Mutating a minibinder against Spiroplasma LacA

The target is the galactose-6-phosphate isomerase subunit LacA from Spiroplasma.

Target sequence: MEKLLIYTKKDIDLKYLDFIKQGVVNNKFAFIYQNEVDFFSDMESLAKKIQNKEIDRIIVLDEFGSLPFMILSKFKKIVVAQISDYHSAKMTIKHNNSNVLSLGYKILAKENLLNIINSYLNSKFEAGRHMVRINMLENLLEEE

Starting binder sequence: MSEEEKRNFYRAAFDAEMLKEFYDSGKISEEEAEELIRRLVYFYFGGSPDYPKYLEYFLKQLKS

Predicted complex (target, then binder):
């Protein structure tokens, strides 16, 4: 059974977080929930837990998802799936074989964020597909 | 400024303020803070003709 840690920034709306916690259901994972204490120290600690194989995967719930991506992608053995890459004309989220998923709760409706999480946890999303197209995600974010 | 640029500026400013708090409190070094600011500005503005102005602005704000 894989261990998956869901890390949450402290300014998240509690009803939003409760909706996510209640909707995340997968019998292949042991879920661990951790709230922010000291964001930068927490990111280093989480990276070490993946490197030491204490935890198999991490989902970071951040305001925009960008800052955890930039910090965690510096560490060896860590592959972060991101929600945006503004340097290209289209941003692509690749989460196949990623051990970290960084998501923005200020840019995703709770239902869409939950769907992304559950797709990430299910092997069916990986059946020949390695990407969530950012154009679709960006359109959903702009409608909020 | 386009609506996309306004959103990018808001998001960049939000993250940059968090990085400044970490720098000011000594949780990250000046070198780490500057590297992360450069990554942040490139991430949001790397395709902008005004990229050099955004980079100068955010680096200056880090040490203000």
């Amino acid at each position: 059974m894989e261990k998956l840690l869901i890390y949450t920034k402290k300014d998240i709306d509690l009803k939003y977080l409760d909706f996510i916690k209640q909707g995340v259901v997968n019998n292949k994972f042991a879920f661990i929930y951790q709230n922010e204490v000291d964001f930068f120290s927490d990111m280093e600690s989480l990276a070490k837990k993946i490197q030491n194989k204490e935890i198999d995967r991490i989902i970071v719930l951040d305001e925009f998802g960008s800052l955890p991506f930039m910090i965690l992608s510096k560490f060896k053995k860590i592959v972060v799936a991101q929600i945006s890459d503004y340097h290209s004309a289209k941003m692509t989220i690749k989460h196949n074989n990623s051990n970290v998923l960084s998501l923005g709760y200020k840019i995703l409706a709770k239902e869409n964020l939950l769907n992304i999480i559950n797709s990430y946890l299910n092997s069916k999303f990986e059946a020949g597909r390695h990407m969530v197209r950012i154009n679709m995600l960006e359109n959903l974010l702009e409608e909020e | 400024m386009s609506e996309e640029e306004k959103r990018n500026f808001y998001r960049a400013a939000f993250d940059a303020e968090m990085l400044k708090e970490f720098y000011d409190s000594g949780k990250i070094s000046e070198e780490e803070a500057e590297e992360l600011i450069r990554r942040l500005v490139y991430f949001y503005f790397g395709g902008s003709p005004d990229y050099p102005k955004y980079l100068e602005y955010f680096l200056k704000q880090l040490k203000s």

All structures and binding effects described here are predicted by computation rather than measured at the bench.

The first candidate is M18I, in the binder's first helix, where the methionine lies against target F39 and L67. The predicted effect on binding is favorable, and M18I enters the parent sequence, the design on which subsequent mutations are made. I18 keeps only the contact with target L67, so the contacts don't explain the gain. Perhaps a stiffer side chain loses less freedom on settling against this hydrophobic surface.

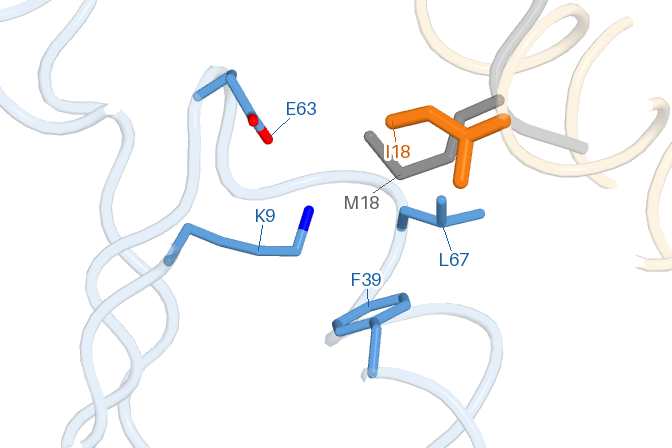
M18I beside target F39 and L67, with the old side chain in gray, the new one in orange and target residues in blue. Throughout, dashed lines are the polar contacts of just the one model drawn; the text counts only contacts that most of the models share.

Y10V+R11I changes two first-helix residues that lean on target F64, with R11 also reaching target I107. The computed outcome is a loss of binding, and the parent stands. I11 still meets target F64 but not I107, and V10 has no lasting partner. The shorter side chains may cover this loop less well, though neither can be blamed alone.

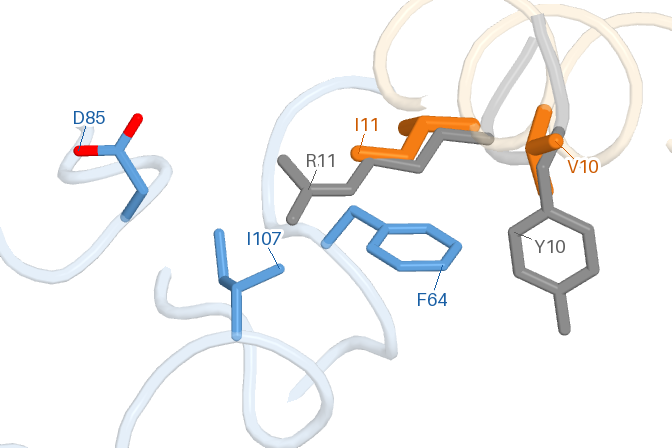
Y10V+R11I with target F64, D85 and I107.

R11M+L19F replaces the same arginine along with L19, a first-helix leucine resting on target F40 and L67. The model expects binding to fall sharply, and the pair is dropped. The binder cannot be placed reliably, so there are no new contacts to read. One possibility is that a phenyl ring is too bulky for the leucine's space.

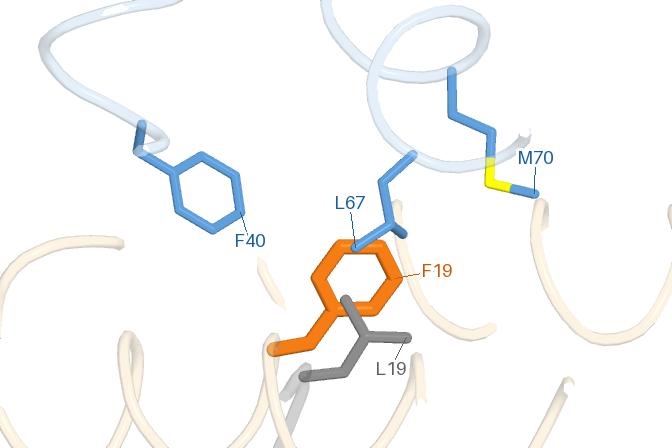
L19F with target F40, L67 and M70.

In the second helix, L40F alters a leucine that touches target M70. This variant is predicted to be a compromised binder and is not kept. The new ring still meets M70, but binder D15 loses its hydrogen bond to target S66, and binder F43 loses contact with that serine too. The larger side chain probably disturbs how its neighbors sit.

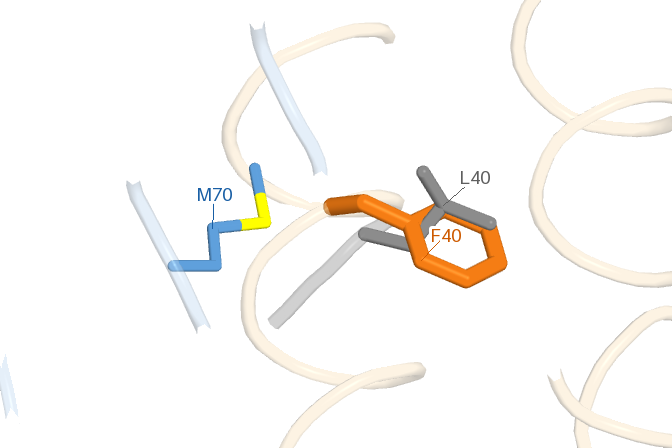
L40F next to target M70.

L40M+F43H changes that leucine together with F43, one turn along, whose ring covers target S66, M70 and Q82. The modelled effect on binding is detrimental, leaving the parent unchanged. M40 retains target M70, whereas H43 only grazes target S66 and Q82. Histidine seems to give up the phenyl ring's packing without forming a hydrogen bond in return, although M40 may share the cost.

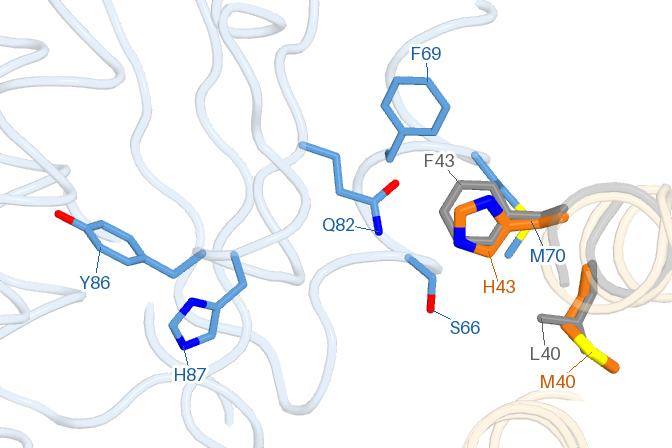
L40M+F43H with target S66, M70, Q82 and Y86.

R11I+F43Q involves both helices, replacing the arginine on target F64 and I107 and the phenylalanine over target S66, M70 and Q82. The predicted outcome is a gain in binding, and both mutations join the parent sequence. I11 rests on target F64, and Q43 hydrogen-bonds to target Q82. Binder R39 also gains a hydrogen bond to target S73, while D15 loses its bond to target S66. Glutamines make good partners because each amide can donate and accept hydrogen bonds. That pairing plausibly helps, but its share cannot be separated from that of I11.

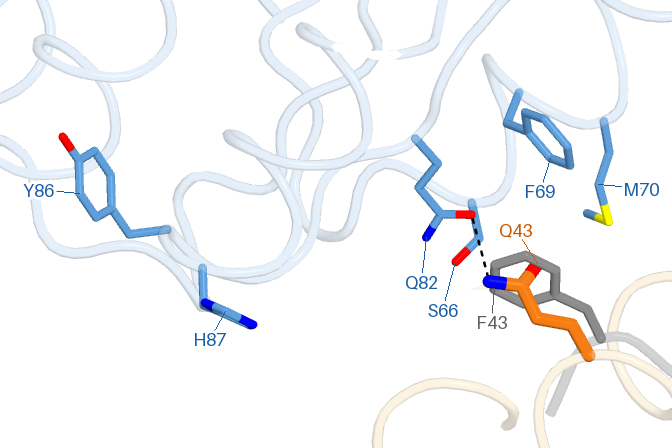
F43Q with target S66, M70, Q82 and Y86.

Y10F+Y44L replaces two tyrosines, Y10 against target F64 and, in the second helix, Y44, which touches and hydrogen-bonds to target S66. The model expects binding to fall steeply, so both tyrosines stay. F10 preserves the contact with target F64, but L44 no longer engages the target, and binder Q43 picks up a bond to S66. Position 44 is the likelier culprit, since leucine has neither the reach nor the hydroxyl of tyrosine.

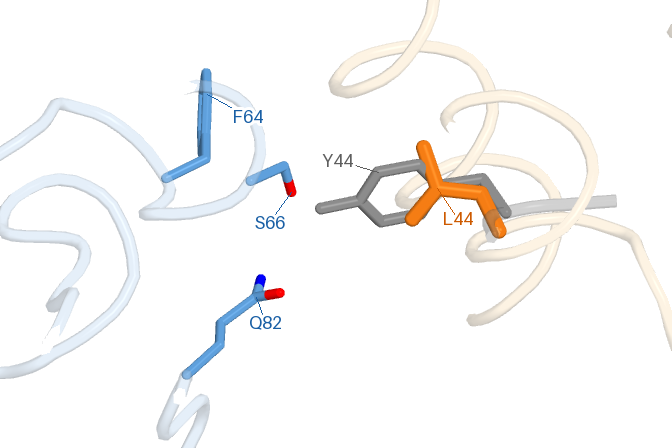
Y44L with target F64, S66 and Q82.

In F22L+K27N, the first-helix phenylalanine starts out against target F39 and F40, and the lysine, in the loop between the helices, forms a salt bridge with target D38. The variant is modelled as a badly compromised binder and is discarded. L22 merely brushes target F40, and N27 hardly reaches target D38 or F40. The binder shifts, and its L36 also leaves F40. Losing the charge pair may loosen this end of the interface, though the two mutations are confounded.

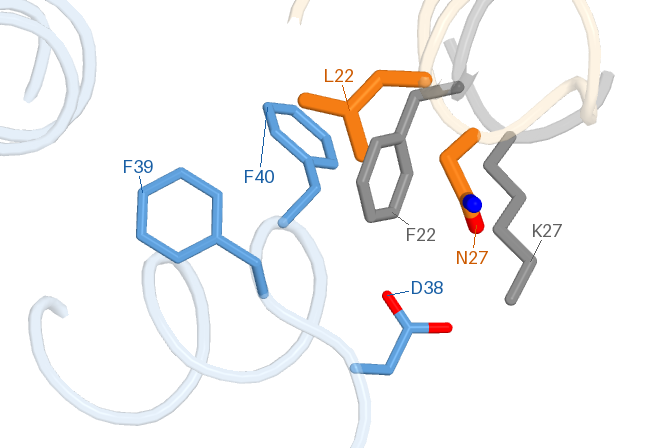
F22L+K27N with target D38, F39 and F40.

Next comes A12V+F14H+R39D+Y42M. Binder A12 and Y42 make no persistent contact, while F14, in the first helix, lies against target E63, F64 and K106. R39, in the second, touches target M70 and hydrogen-bonds to its backbone and to target S73. The predicted effect on binding is favorable, and all four are carried forward. V12 and M42 remain off the interface, and H14 keeps target E63 and F64. D39 stays on target M70 and trades the hydrogen bonds for a salt bridge with target K74. Binder Q43 now touches M70 too, and D15 is no longer close to the like charge of target D62. Facing a lysine with an acid instead of an arginine is an appealing explanation, but no mutation is isolated here.

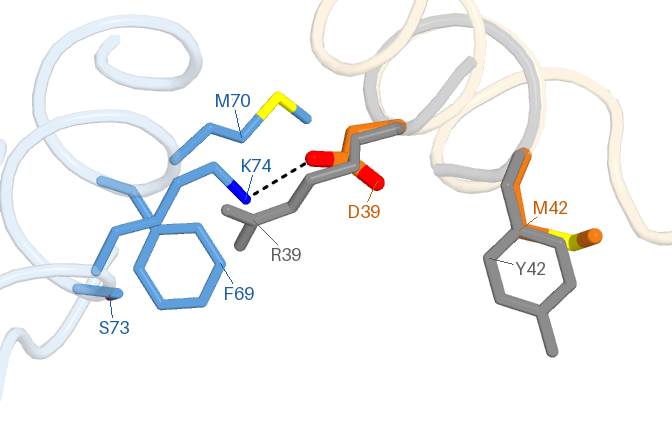
R39D+Y42M with target F69, M70, S73 and K74.

Y10H+F22G exchanges two first-helix aromatics, one on target F64 and the other on target F39 and F40. The computed outcome is a gain in binding, and this becomes the parent sequence. H10 only skims target F64, as G22 does target F40. However, binder I18 and K27 now both reach F40, and K27 lies more snugly against target D38, although binder L36 loses F40. Glycine usually destabilizes a helix, but here removing the side chain may let its neighbors close around the target's ring. H10 could also contribute.

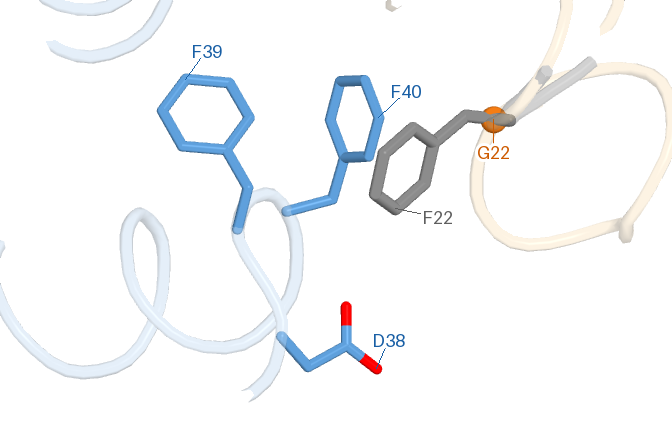
F22G with target D38, F39 and F40.

D15N+I18L+G22A+K27E runs along the first helix into the loop. D15 touches target L67 and is again near target D62, I18 contacts target F39, F40 and L67, and G22 grazes that F40. K27 lies on the same ring and pairs with target D38. The model expects binding to drop a long way, and none of the mutations is kept. No dependable bound structure emerges, so any reason is conjecture, but E27 would turn the attraction to target D38 into repulsion.

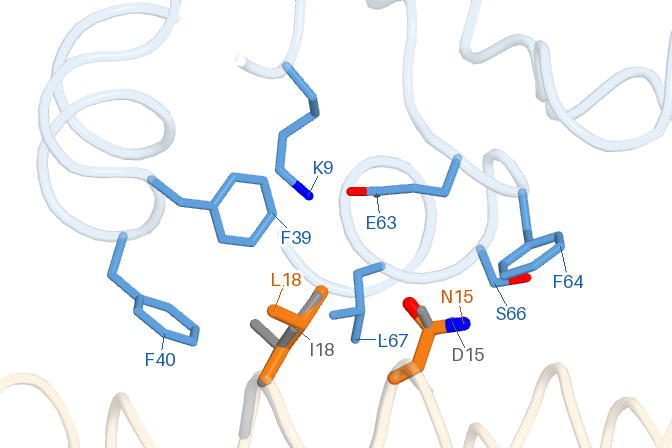
D15N+I18L laid onto the parent's pose, with target F39, F40, S66 and L67.

D39Y+Y44N changes the aspartate that touches target M70 and pairs with target K74, plus the tyrosine bonded to target S66. The variant is predicted to be a weaker binder, and the parent is retained. Y39 keeps M70 but cannot form the salt bridge, and N44 makes no stable contact. Binder E35 also loses its packing against target K74, and Q43 loses target M70 and its bond to Q82. The cost probably reflects this wider loosening of the second helix.

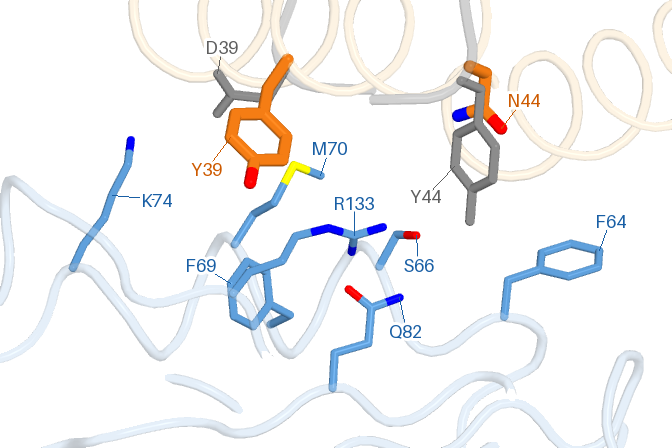
D39Y+Y44N with target S66, M70, K74 and Q82.

R7Y+L40I combines a first-helix arginine that just brushes target I107 with the leucine now seated on target L67 and M70. The predicted effect on binding is about neutral, and the parent stays. Y7 is as peripheral as the arginine, I40 keeps only target M70, and binder D15 regains its hydrogen bond to target S66. Small gains and losses may cancel, with isoleucine close enough in size to stand in for leucine.

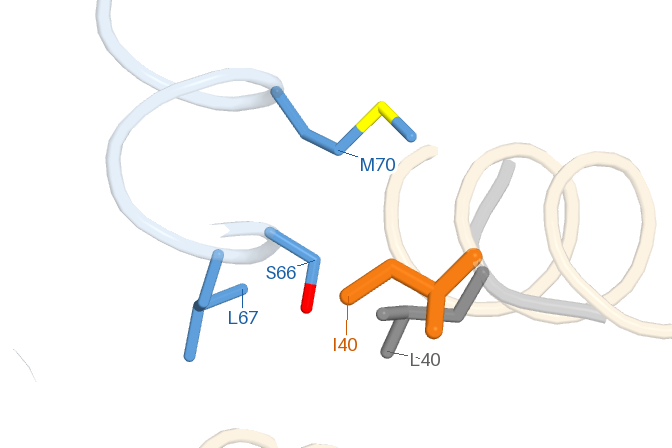
L40I with target S66, L67 and M70.

L19F+L40S alters two leucines that share target L67, with L19 also touching target F40, and L40 target M70. The modelled outcome is a large loss of binding, so both leucines remain. The complex is too uncertain to show contacts. Both candidates containing L19F fare this way, which suggests crowding, but it is never tested alone, and a small polar serine could itself undermine the hydrophobic center.

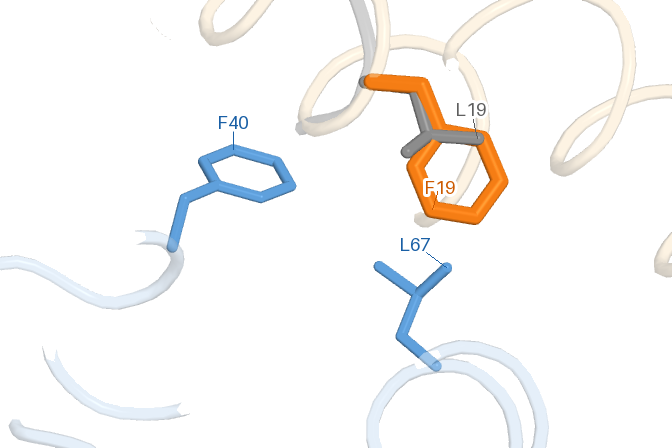
L19F laid onto the parent's pose, with target F40 and L67.

I11R+G22L restores arginine where isoleucine meets target F64 and adds a side chain where glycine skims target F40. The model expects binding to fall, and neither is adopted. R11 reaches target F64 and I107, and L22 sits against target F40. Meanwhile binder I18 and L19 lose that ring, and K27 loses its packing against target D38. The leucine appears to make its contact at its neighbors' expense.

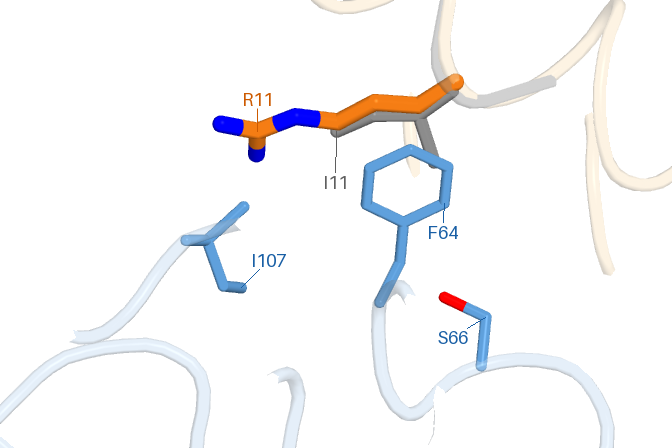
I11R with target F64, S66 and I107.

G22M changes only that glycine at the edge of target F40. This variant is computed to be a poorer binder, so glycine stays. M22 lies against target F40, but binder I18 and K27 both lose the ring, and K27 again loses its packing against target D38. With a single mutation, the inference is firmer that bulk here displaces more useful contacts.

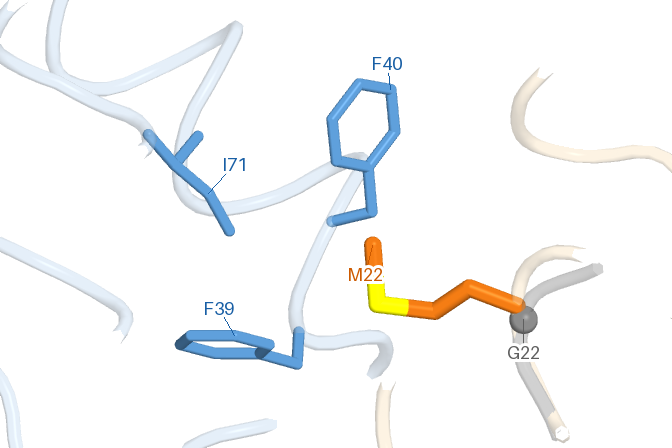
G22M with target F39, F40 and I71.

E30L+E31D+Q43K+Y44H lies entirely in the second helix. The two glutamates have no regular target partner, Q43 touches target M70 and bonds to target Q82, and Y44 lies against and bonds to target S66. The predicted effect on binding is detrimental, and the parent holds. L30 and D31 stay off the interface. K43 touches target S66 and M70 and still bonds to Q82, while H44 keeps the bond to S66 but loses the packing. With both hydrogen bonds surviving, the contacts explain little, though the smaller ring or the lysine's charge may be responsible.

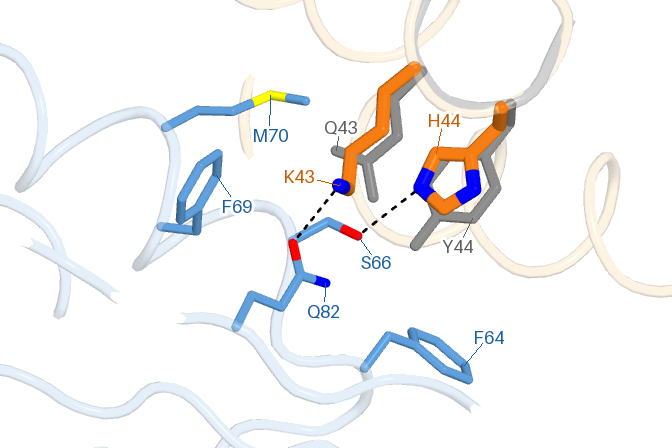
Q43K+Y44H with target S66, M70 and Q82.

The best design overall is therefore the parent formed at Y10H+F22G, which differs from the start by Y10H+R11I+A12V+F14H+M18I+F22G+R39D+Y42M+F43Q. It is predicted to bind far better than the starting design, with a confidently modelled interface.

Final binder sequence: MSEEEKRNFHIVAHDAEILKEGYDSGKISEEEAEELIRDLVMQYFGGSPDYPKYLEYFLKQLKS

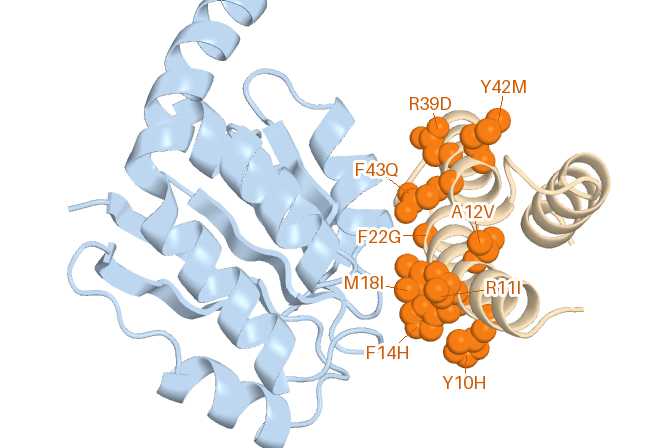
The final complex, with the target in pale blue, the binder in pale orange and side chains that differ from the start as orange spheres.

Against this target, the predictions favor a center of medium-sized aliphatic side chains. Binder I18, L19, I28, L36 and L40 cover the patch formed by target F39, F40, L67, M70 and I71, while binder I11 and H14 rest on target F64. Single mutations support isoleucine over methionine at 18, leucine over phenylalanine at 40, and glycine over methionine at 22, where leaving room seems to help.

Around that center, they favor matched polar partners: lysine at 27 for target D38, acids at 35 and 39 for target K74, glutamine at 43 for target Q82, and tyrosine at 44 for target S66. These preferences are less certain, since they rest on combined mutations or, for E35, on the modelled contact alone. The predictions argue against extra bulk at 22 or 40 and, more tentatively, against phenylalanine at 19, serine at 40, losing the positive charge at 27, or shortening the tyrosine at 44.